Sequence edits to a minibinder modelled against a DUF433 domain-containing protein

The target was a DUF433 domain-containing protein.

Target sequence: MREDLLKRIETNPKVMLGKPVIRGTRLTVEIILEKLSSGMTPEEIQMEYPFIQADDIRAALLYASEFLSLTGEYTIN

Starting binder sequence: SNFFNFDEDFLKRLYKGVKKMAKSENDEEALLDYAALFEVIARYIKKHKSKSKKLKKLLKDVYDDVKELSKKIDNEFAKEVLEEIEKLLNQ

Structure prediction before any mutation:
């Protein structure tokens, strides 16, 4: 469930400078979260980016929580 | 990278976006969205060791929304999410 959603996100140094993107695309997690926080509905986001699915938006949210957890766990001197 | 430079105002705006997203989805999908949002807020609090009243109020808003969803669905996951929010609120 959680792991299945996270598989929708990939990082590749050759794609968007390694920023996390929806797998197979150049659409960054950052852009999705900015659109969502600006008040766009999932429908409106998908109209702007017709190649993504609702689960991709959910995956972006979940990735943000993982990123915060990882930086907290790996920021050891 | 500046990608994950969240602040409390961003988290509040994200909550409003997630709430709008949840209204356009079925109840089980809405629950997953709120659970993901809760994890973002919880990890932000842990990372920054925050005692913010604004974040505590935001958690209560999420709790109330999940509680309303749980009345519509008899779902063990909803009960687990509520318990985790309560634990964080009581710290």
């Amino acid at each position: 469930m959680r792991e299945d959603l996270l598989k929708r996100i990939e990082t590749n140094p050759k794609v968007m400078l390694g920023k996390p993107v929806i797998r197979g695309t150049r659409l960054t997690v950052e852009i999705i979260l900015e659109k969502l926080s600006s008040g766009m509905t999932p429908e409106e986001i998908q109209m702007e980016y017709p190649f993504i699915q609702a689960d991709d938006i959910r995956a972006a949210l979940l990735y943000a929580s993982e990123f915060l957890s990882l930086t907290g766990e790996y920021t050891i001197n | 990278s500046n990608f994950f430079n969240f602040d409390e105002d961003f988290l509040k705006r994200l909550y409003k976006g997630v709430k709008k997203m949840a209204k356009s989805e079925n109840d089980e999908e809405a629950l997953l969205d709120y659970a993901a949002l809760f994890e973002v807020i919880a990890r932000y609090i842990k990372k920054h060791k925050s005692k913010s009243k604004k974040l505590k109020k935001l958690l209560k808003d999420v709790y109330d929304d999940v509680k309303e969803l749980s009345k519509k669905i008899d779902n063990e996951f909803a009960k687990e999410v509520l318990e985790e929010i309560e634990k964080l609120l009581n710290q």

All structures and binding effects were computed rather than measured, and they could be mistaken.

Round 1 tested Gly17Ala, which was predicted to bind more weakly than the starting design. Gly17, in the binder's first helix, had only grazed target Leu36. The alanine variant could not be placed reliably on the target, so its contacts were unknown. One inference was that the helix passed too close to the target here to admit even a methyl group. The starting design remained the incumbent.

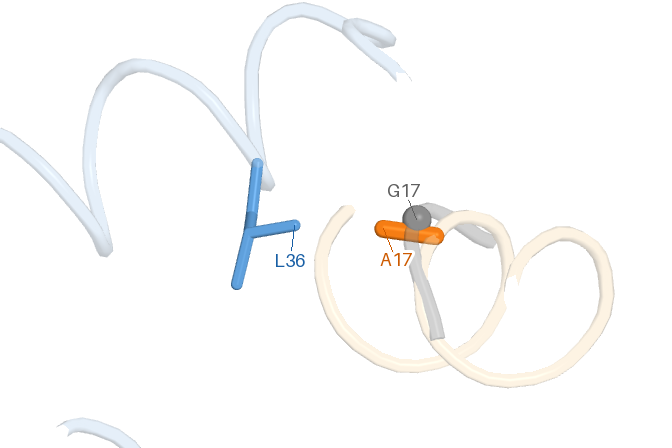
Gly17Ala is shown beside target Leu36, with the old residue in gray, the new side chain in orange and the target in blue. Only one of the repeated predictions is pictured each time, with dashes for its possible hydrogen bonds; the text counts only contacts that most of the models share.

In round 2, adding Phe4Met and Phe6Met together was expected to weaken binding. In the binder's N-terminal loop, Phe4 had rested against target Tyr63 and Phe67, and Phe6 against target Leu33, Ala64 and Leu68. The variant had no dependable binding geometry. Methionine is hydrophobic but flexible, and may have covered this greasy surface less well than a rigid ring. The edits were not tested separately, and both were discarded.

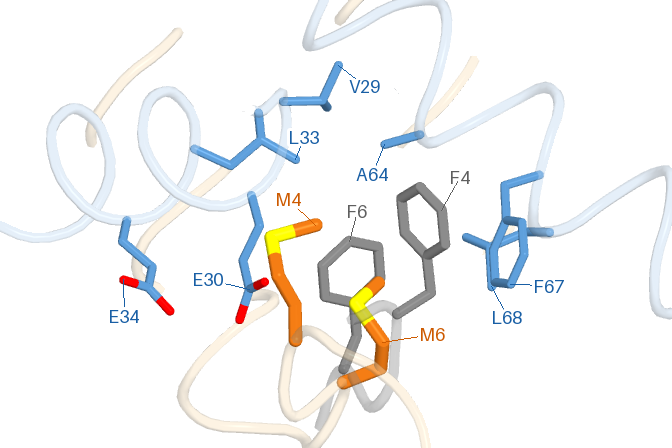
Phe4Met and Phe6Met are overlaid on the earlier design's pose, near target residues including Leu33, Ala64, Phe67 and Leu68.

Round 3 introduced Phe10Tyr, and the predicted effect was weaker binding. Phe10, in the first helix, had lain against target Leu33 and Ser37, whereas the position of the tyrosine variant was uncertain. The added hydroxyl may have lacked room or a hydrogen-bonding partner. Phenylalanine was retained.

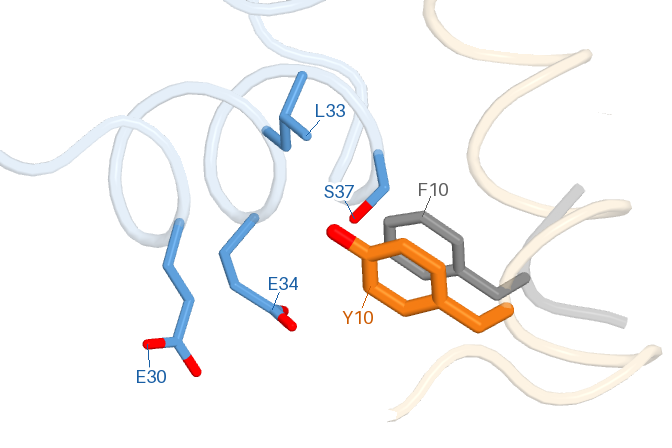
Phe10Tyr is shown with target Glu30, Leu33, Glu34 and Ser37.

Round 4 combined Glu39Lys and Val40Thr in the binder's second helix, and the computed verdict was essentially unchanged binding. Glu39 had formed a salt bridge with target Arg2 and a hydrogen bond with target Ser65, while Lys39 made no persistent contact. Val40 had touched target Ala64 and Ser65, and the more polar Thr40 touched Ser65 and Ser69. The binder also shifted, so that its Leu14 moved from target Leu61 to Ala64 and its Leu11 reached target Leu68. Such gains may have offset the losses. Neither edit was carried forward.

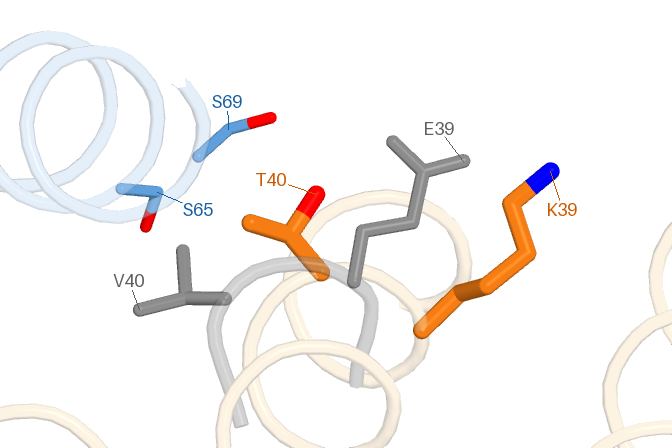
Glu39Lys and Val40Thr are shown near target Ser65 and Ser69, with the old binder overlaid on the new pose.

In round 5, Tyr44Phe was predicted to be roughly equivalent to the incumbent. Tyr44, in the second helix, had only brushed target Leu68, and Phe44 had no lasting contact, which suggested that the hydroxyl contributed little. Neighboring binder Arg43 lost its hydrogen bond to the backbone of target Ser65 and its salt bridge with target Glu66, at no evident net cost. The incumbent stood.

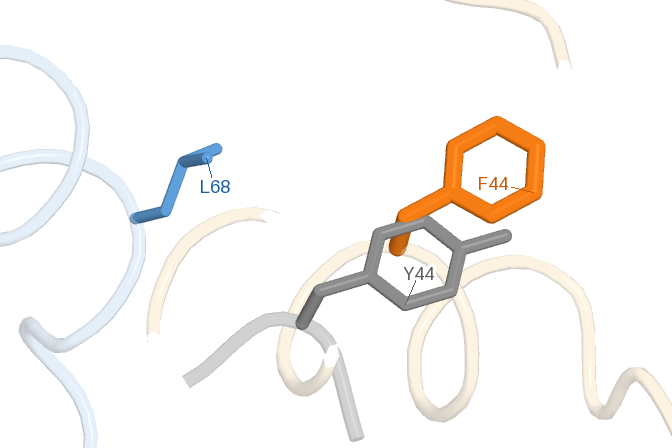
Tyr44Phe is shown beside target Leu68.

In round 6, adding Leu14Phe was expected to make binding much weaker. Leu14, in the first helix, had been in contact with target Leu61, and no credible complex emerged with phenylalanine in its place. Since both side chains are hydrophobic, the more plausible cause was shape, with the broad ring fitting poorly where leucine had sat. The edit was dropped.

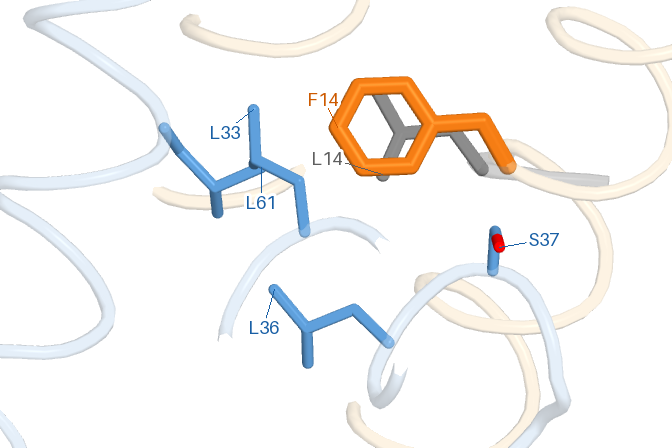
Leu14Phe is shown among target Leu33, Leu36, Ser37 and Leu61.

Round 7 paired Leu14Val with Glu25Gln, and the expected result was weaker binding. Valine shortened the side chain that had reached target Leu61. Glutamine removed the charge from Glu25, which had formed a salt bridge with target Arg58 from the loop after the binder's first helix. The variant's placement was again unreliable, and either edit could have been responsible. Together with round 6, the result was consistent with a preference for leucine's size and shape at position 14. Both edits were discarded.

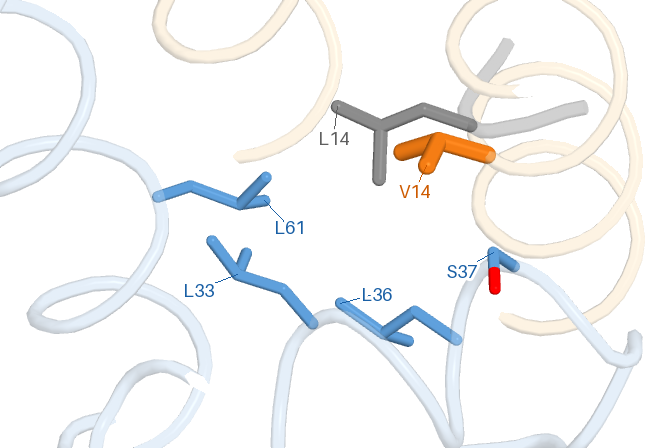
Leu14Val is shown among target Leu33, Leu36, Ser37 and Leu61.

Round 8 tested Leu32Glu, and the predicted verdict was greatly improved binding. Leu32, in the second helix, had merely leaned on target Arg58, whereas Glu32 formed a salt bridge with it. The pose shifted, and binder Glu29 also paired with Arg58, despite coming near the like charge of target Asp55. Binder Asp33 gained contact with target Leu61, while the N-terminal phenylalanines lost contacts with target Pro20, Ala64 and Phe67. Surrounding the positively charged arginine with carboxylates apparently outweighed those losses. This variant became the incumbent.

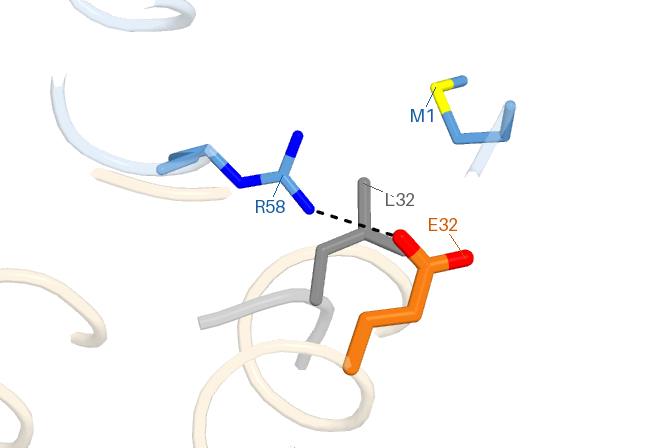
Leu32Glu is shown with target Met1 and Arg58.

In round 9, the combination of Asn2Glu and Lys20Gln was predicted to be far weaker than the new incumbent. Asn2, in the N-terminal loop, had no stable contact, and Glu2 came just within reach of target Glu30, another acidic residue. Lys20, in the first helix, had donated a hydrogen bond to the backbone of target Gly39, whereas Gln20 only lay against target Thr41. Binder Arg13 also lost its hydrogen bond to target Ser37, although binder Met21 gained contact with target Ile57. Lost hydrogen bonds and charge repulsion were both possible causes, and neither edit was kept.

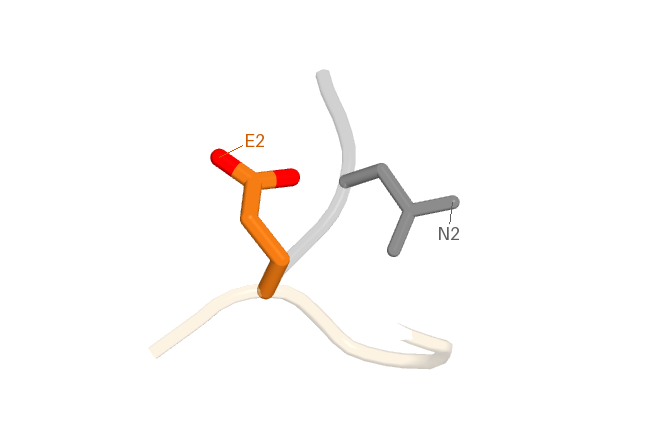
Asn2Glu is shown with the old binder overlaid on the new pose and no target residue close enough to draw.

In round 10, adding Ser24Lys was expected to weaken binding sharply. Ser24, at the end of the first helix, had made only glancing contact with target Pro42, and the lysine variant gave no trustworthy pose. So slight a contact did not explain so large an effect, although a long, charged side chain may have crowded this edge of the interface. Serine was retained.

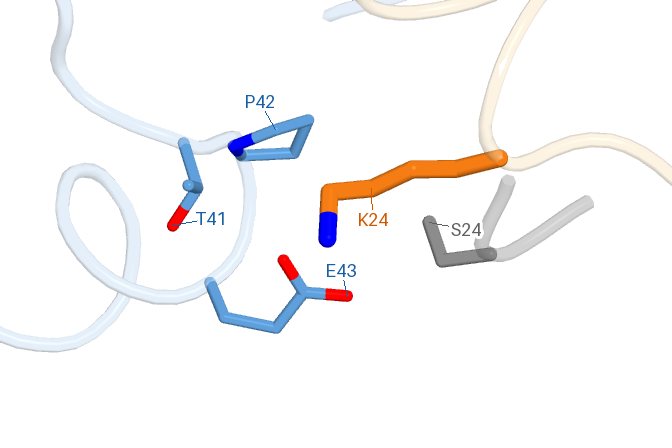
Ser24Lys is shown near target Thr41, Pro42 and Glu43.

Round 11 introduced Ala36Glu, whose modelled effect was weaker binding. Ala36, in the second helix, had sat against target Leu61. Glu36 instead formed a salt bridge with target Arg2, and the binder adopted a different pose. A large, charged side chain presumably could not be accommodated against the leucine, and the new ion pair did not appear to compensate. The edit was discarded.

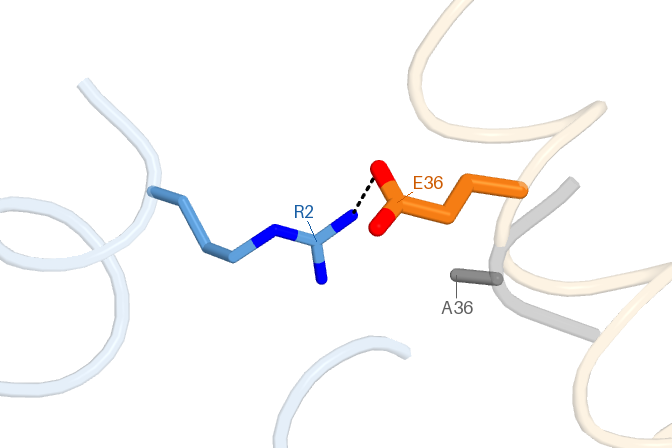
Ala36Glu is shown with target Arg2, with the old binder overlaid on the new pose.

Round 12 tested Glu25Lys, and the computed verdict was greatly reduced binding. The loop's salt bridge with target Arg58 gave way to two positive charges in close proximity. The binder shifted and its Glu29 also lost hold of Arg58, while its Phe3 gained contact with target Pro20 and Phe67 and its Phe4 with target Val29. In line with rounds 7 and 8, the result suggested that negative charge around Arg58 mattered more than these peripheral gains. Glu25 stayed.

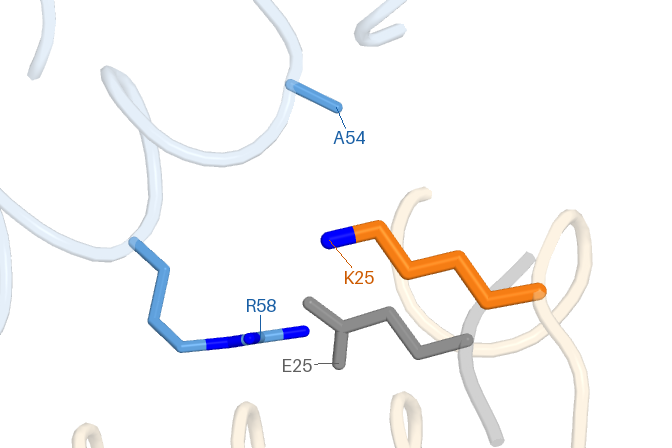
Glu25Lys is shown with target Ala54 and Arg58.

In round 13, Phe3Tyr together with Arg43Tyr was predicted to be stronger than the incumbent. Phe3 had touched target Lys19, and Tyr3 extended this contact to Pro20 and Phe67. In the second helix, Arg43 had hydrogen-bonded to the backbone of target Ser65 and Glu66, whereas Tyr43 lay over Leu68 and Gly72. Binder Phe4 also exchanged target Glu30 for Val29, Tyr63 and Ala64, though binder Val40 lost contact with Ala64. Broader aromatic coverage of nonpolar surface was a plausible explanation, but neither edit could be credited alone. Both were carried into the new incumbent.

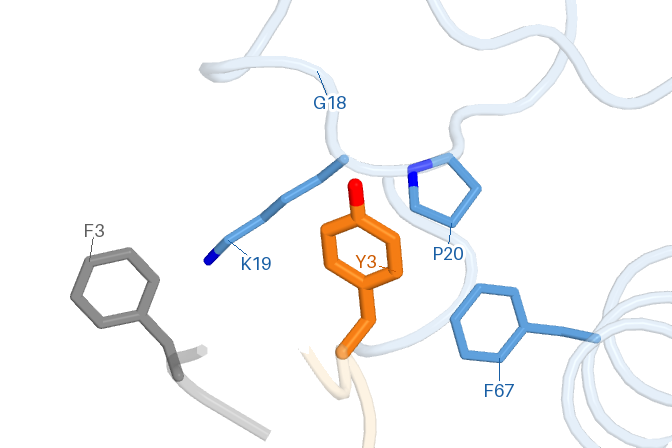
Phe3Tyr is shown with target Gly18, Lys19, Pro20 and Phe67, with the old binder overlaid on the new pose.

In round 14, adding Tyr3Phe and Phe10Leu was expected to weaken binding. Of the target residues reached by Tyr3, Phe3 kept only Pro20. Phe10 had spanned target Leu33, Glu34 and Ser37, but Leu10 scarcely reached Ser37, and binder Phe6 lost contact with Leu33. Because packing thinned at both sites, the round did not isolate the value of the Tyr3 hydroxyl. The incumbent was retained.

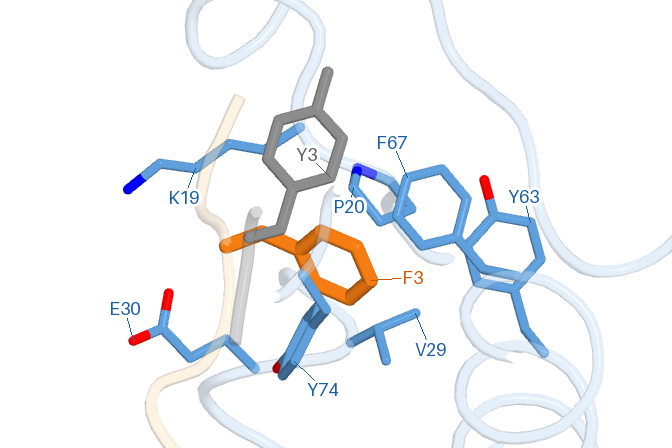
Tyr3Phe is shown among target residues including Lys19, Pro20, Tyr63 and Phe67.

Round 15 combined Tyr3Gln with Phe10Thr, and the predicted effect was again weaker binding. Gln3 left the patch formed by target Lys19, Pro20 and Phe67 and only skimmed Glu30, while Thr10 just grazed target Ser37. Binder Phe6 and Met21 also lost contact with target Leu33 and Leu36, respectively. Smaller, polar side chains seemed unable to replace the surface supplied by the two rings, and both edits were dropped.

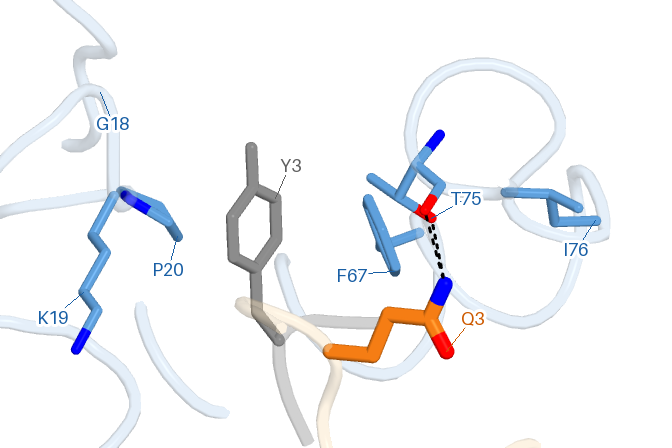
Tyr3Gln is shown among target residues including Gly18, Lys19, Pro20 and Phe67.

Round 16 tested Val40Ile, and the predicted verdict was improved binding. Val40 had contacted target Ser65 and Leu68, and Ile40 kept both while reaching Ala64 as well. Binder Arg13 also gained a hydrogen bond to the backbone of target Ser37. The extra carbon probably filled a small gap against the target helix, which threonine, being about the size of valine, would not have done in round 4. The edit was kept.

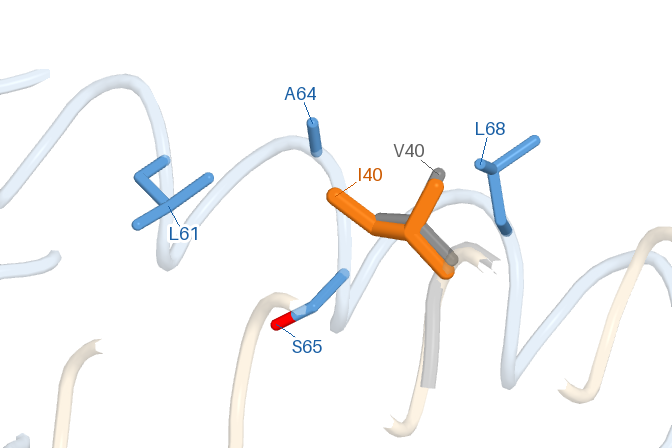
Val40Ile is shown with target Leu61, Ala64, Ser65 and Leu68.

The best design overall therefore carried Phe3Tyr, Leu32Glu, Val40Ile and Arg43Tyr. It was predicted to bind far more strongly than the starting design, and its interface was modelled with confidence.

Final binder sequence: SNYFNFDEDFLKRLYKGVKKMAKSENDEEALEDYAALFEIIAYYIKKHKSKSKKLKKLLKDVYDDVKELSKKIDNEFAKEVLEEIEKLLNQ

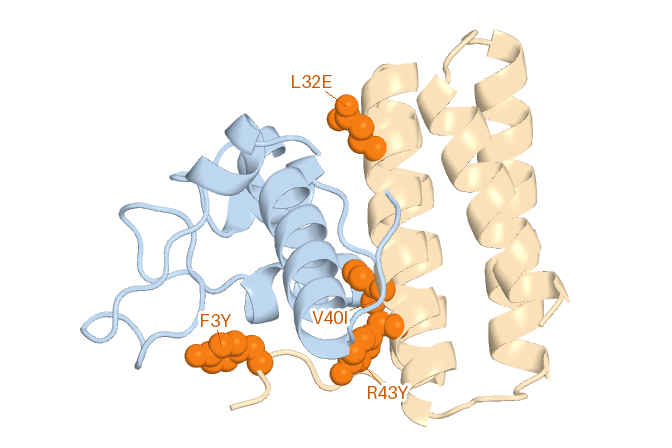
The final complex is shown with the target in pale blue, the binder in pale orange and the side chains that differ from the start as orange spheres.

The predictions favored, above all, an acidic cluster around target Arg58, supplied by binder Glu25, Glu29, Glu32 and Asp33. They also favored closely fitted nonpolar side chains on the adjoining helical surface: alanine at binder position 36 against target Leu61, leucine at 14 against target Leu36, and isoleucine at 40 against target Ala64, Ser65 and Leu68. Aromatic rings covered the broader patches, with binder Tyr3 at target Lys19, Pro20 and Phe67, Phe4 across the patch that includes target Val29, Tyr63 and Phe67, Phe10 at target Leu33, and Tyr43 at target Leu68 and Gly72. Binder Arg13 and Lys20 added hydrogen bonds to the target backbone at Ser37 and Gly39. Support for positions 3, 4, 20 and 43 came only from paired edits and modelled contacts, and was less certain.

The predictions argued against positive charge beside target Arg58, against glutamate at binder position 36 even when it found a salt bridge, and against added bulk at binder positions 10, 14, 17 and 24. Variants that replaced the rings at binder positions 3, 4, 6 and 10 with non-aromatic side chains were also disfavored.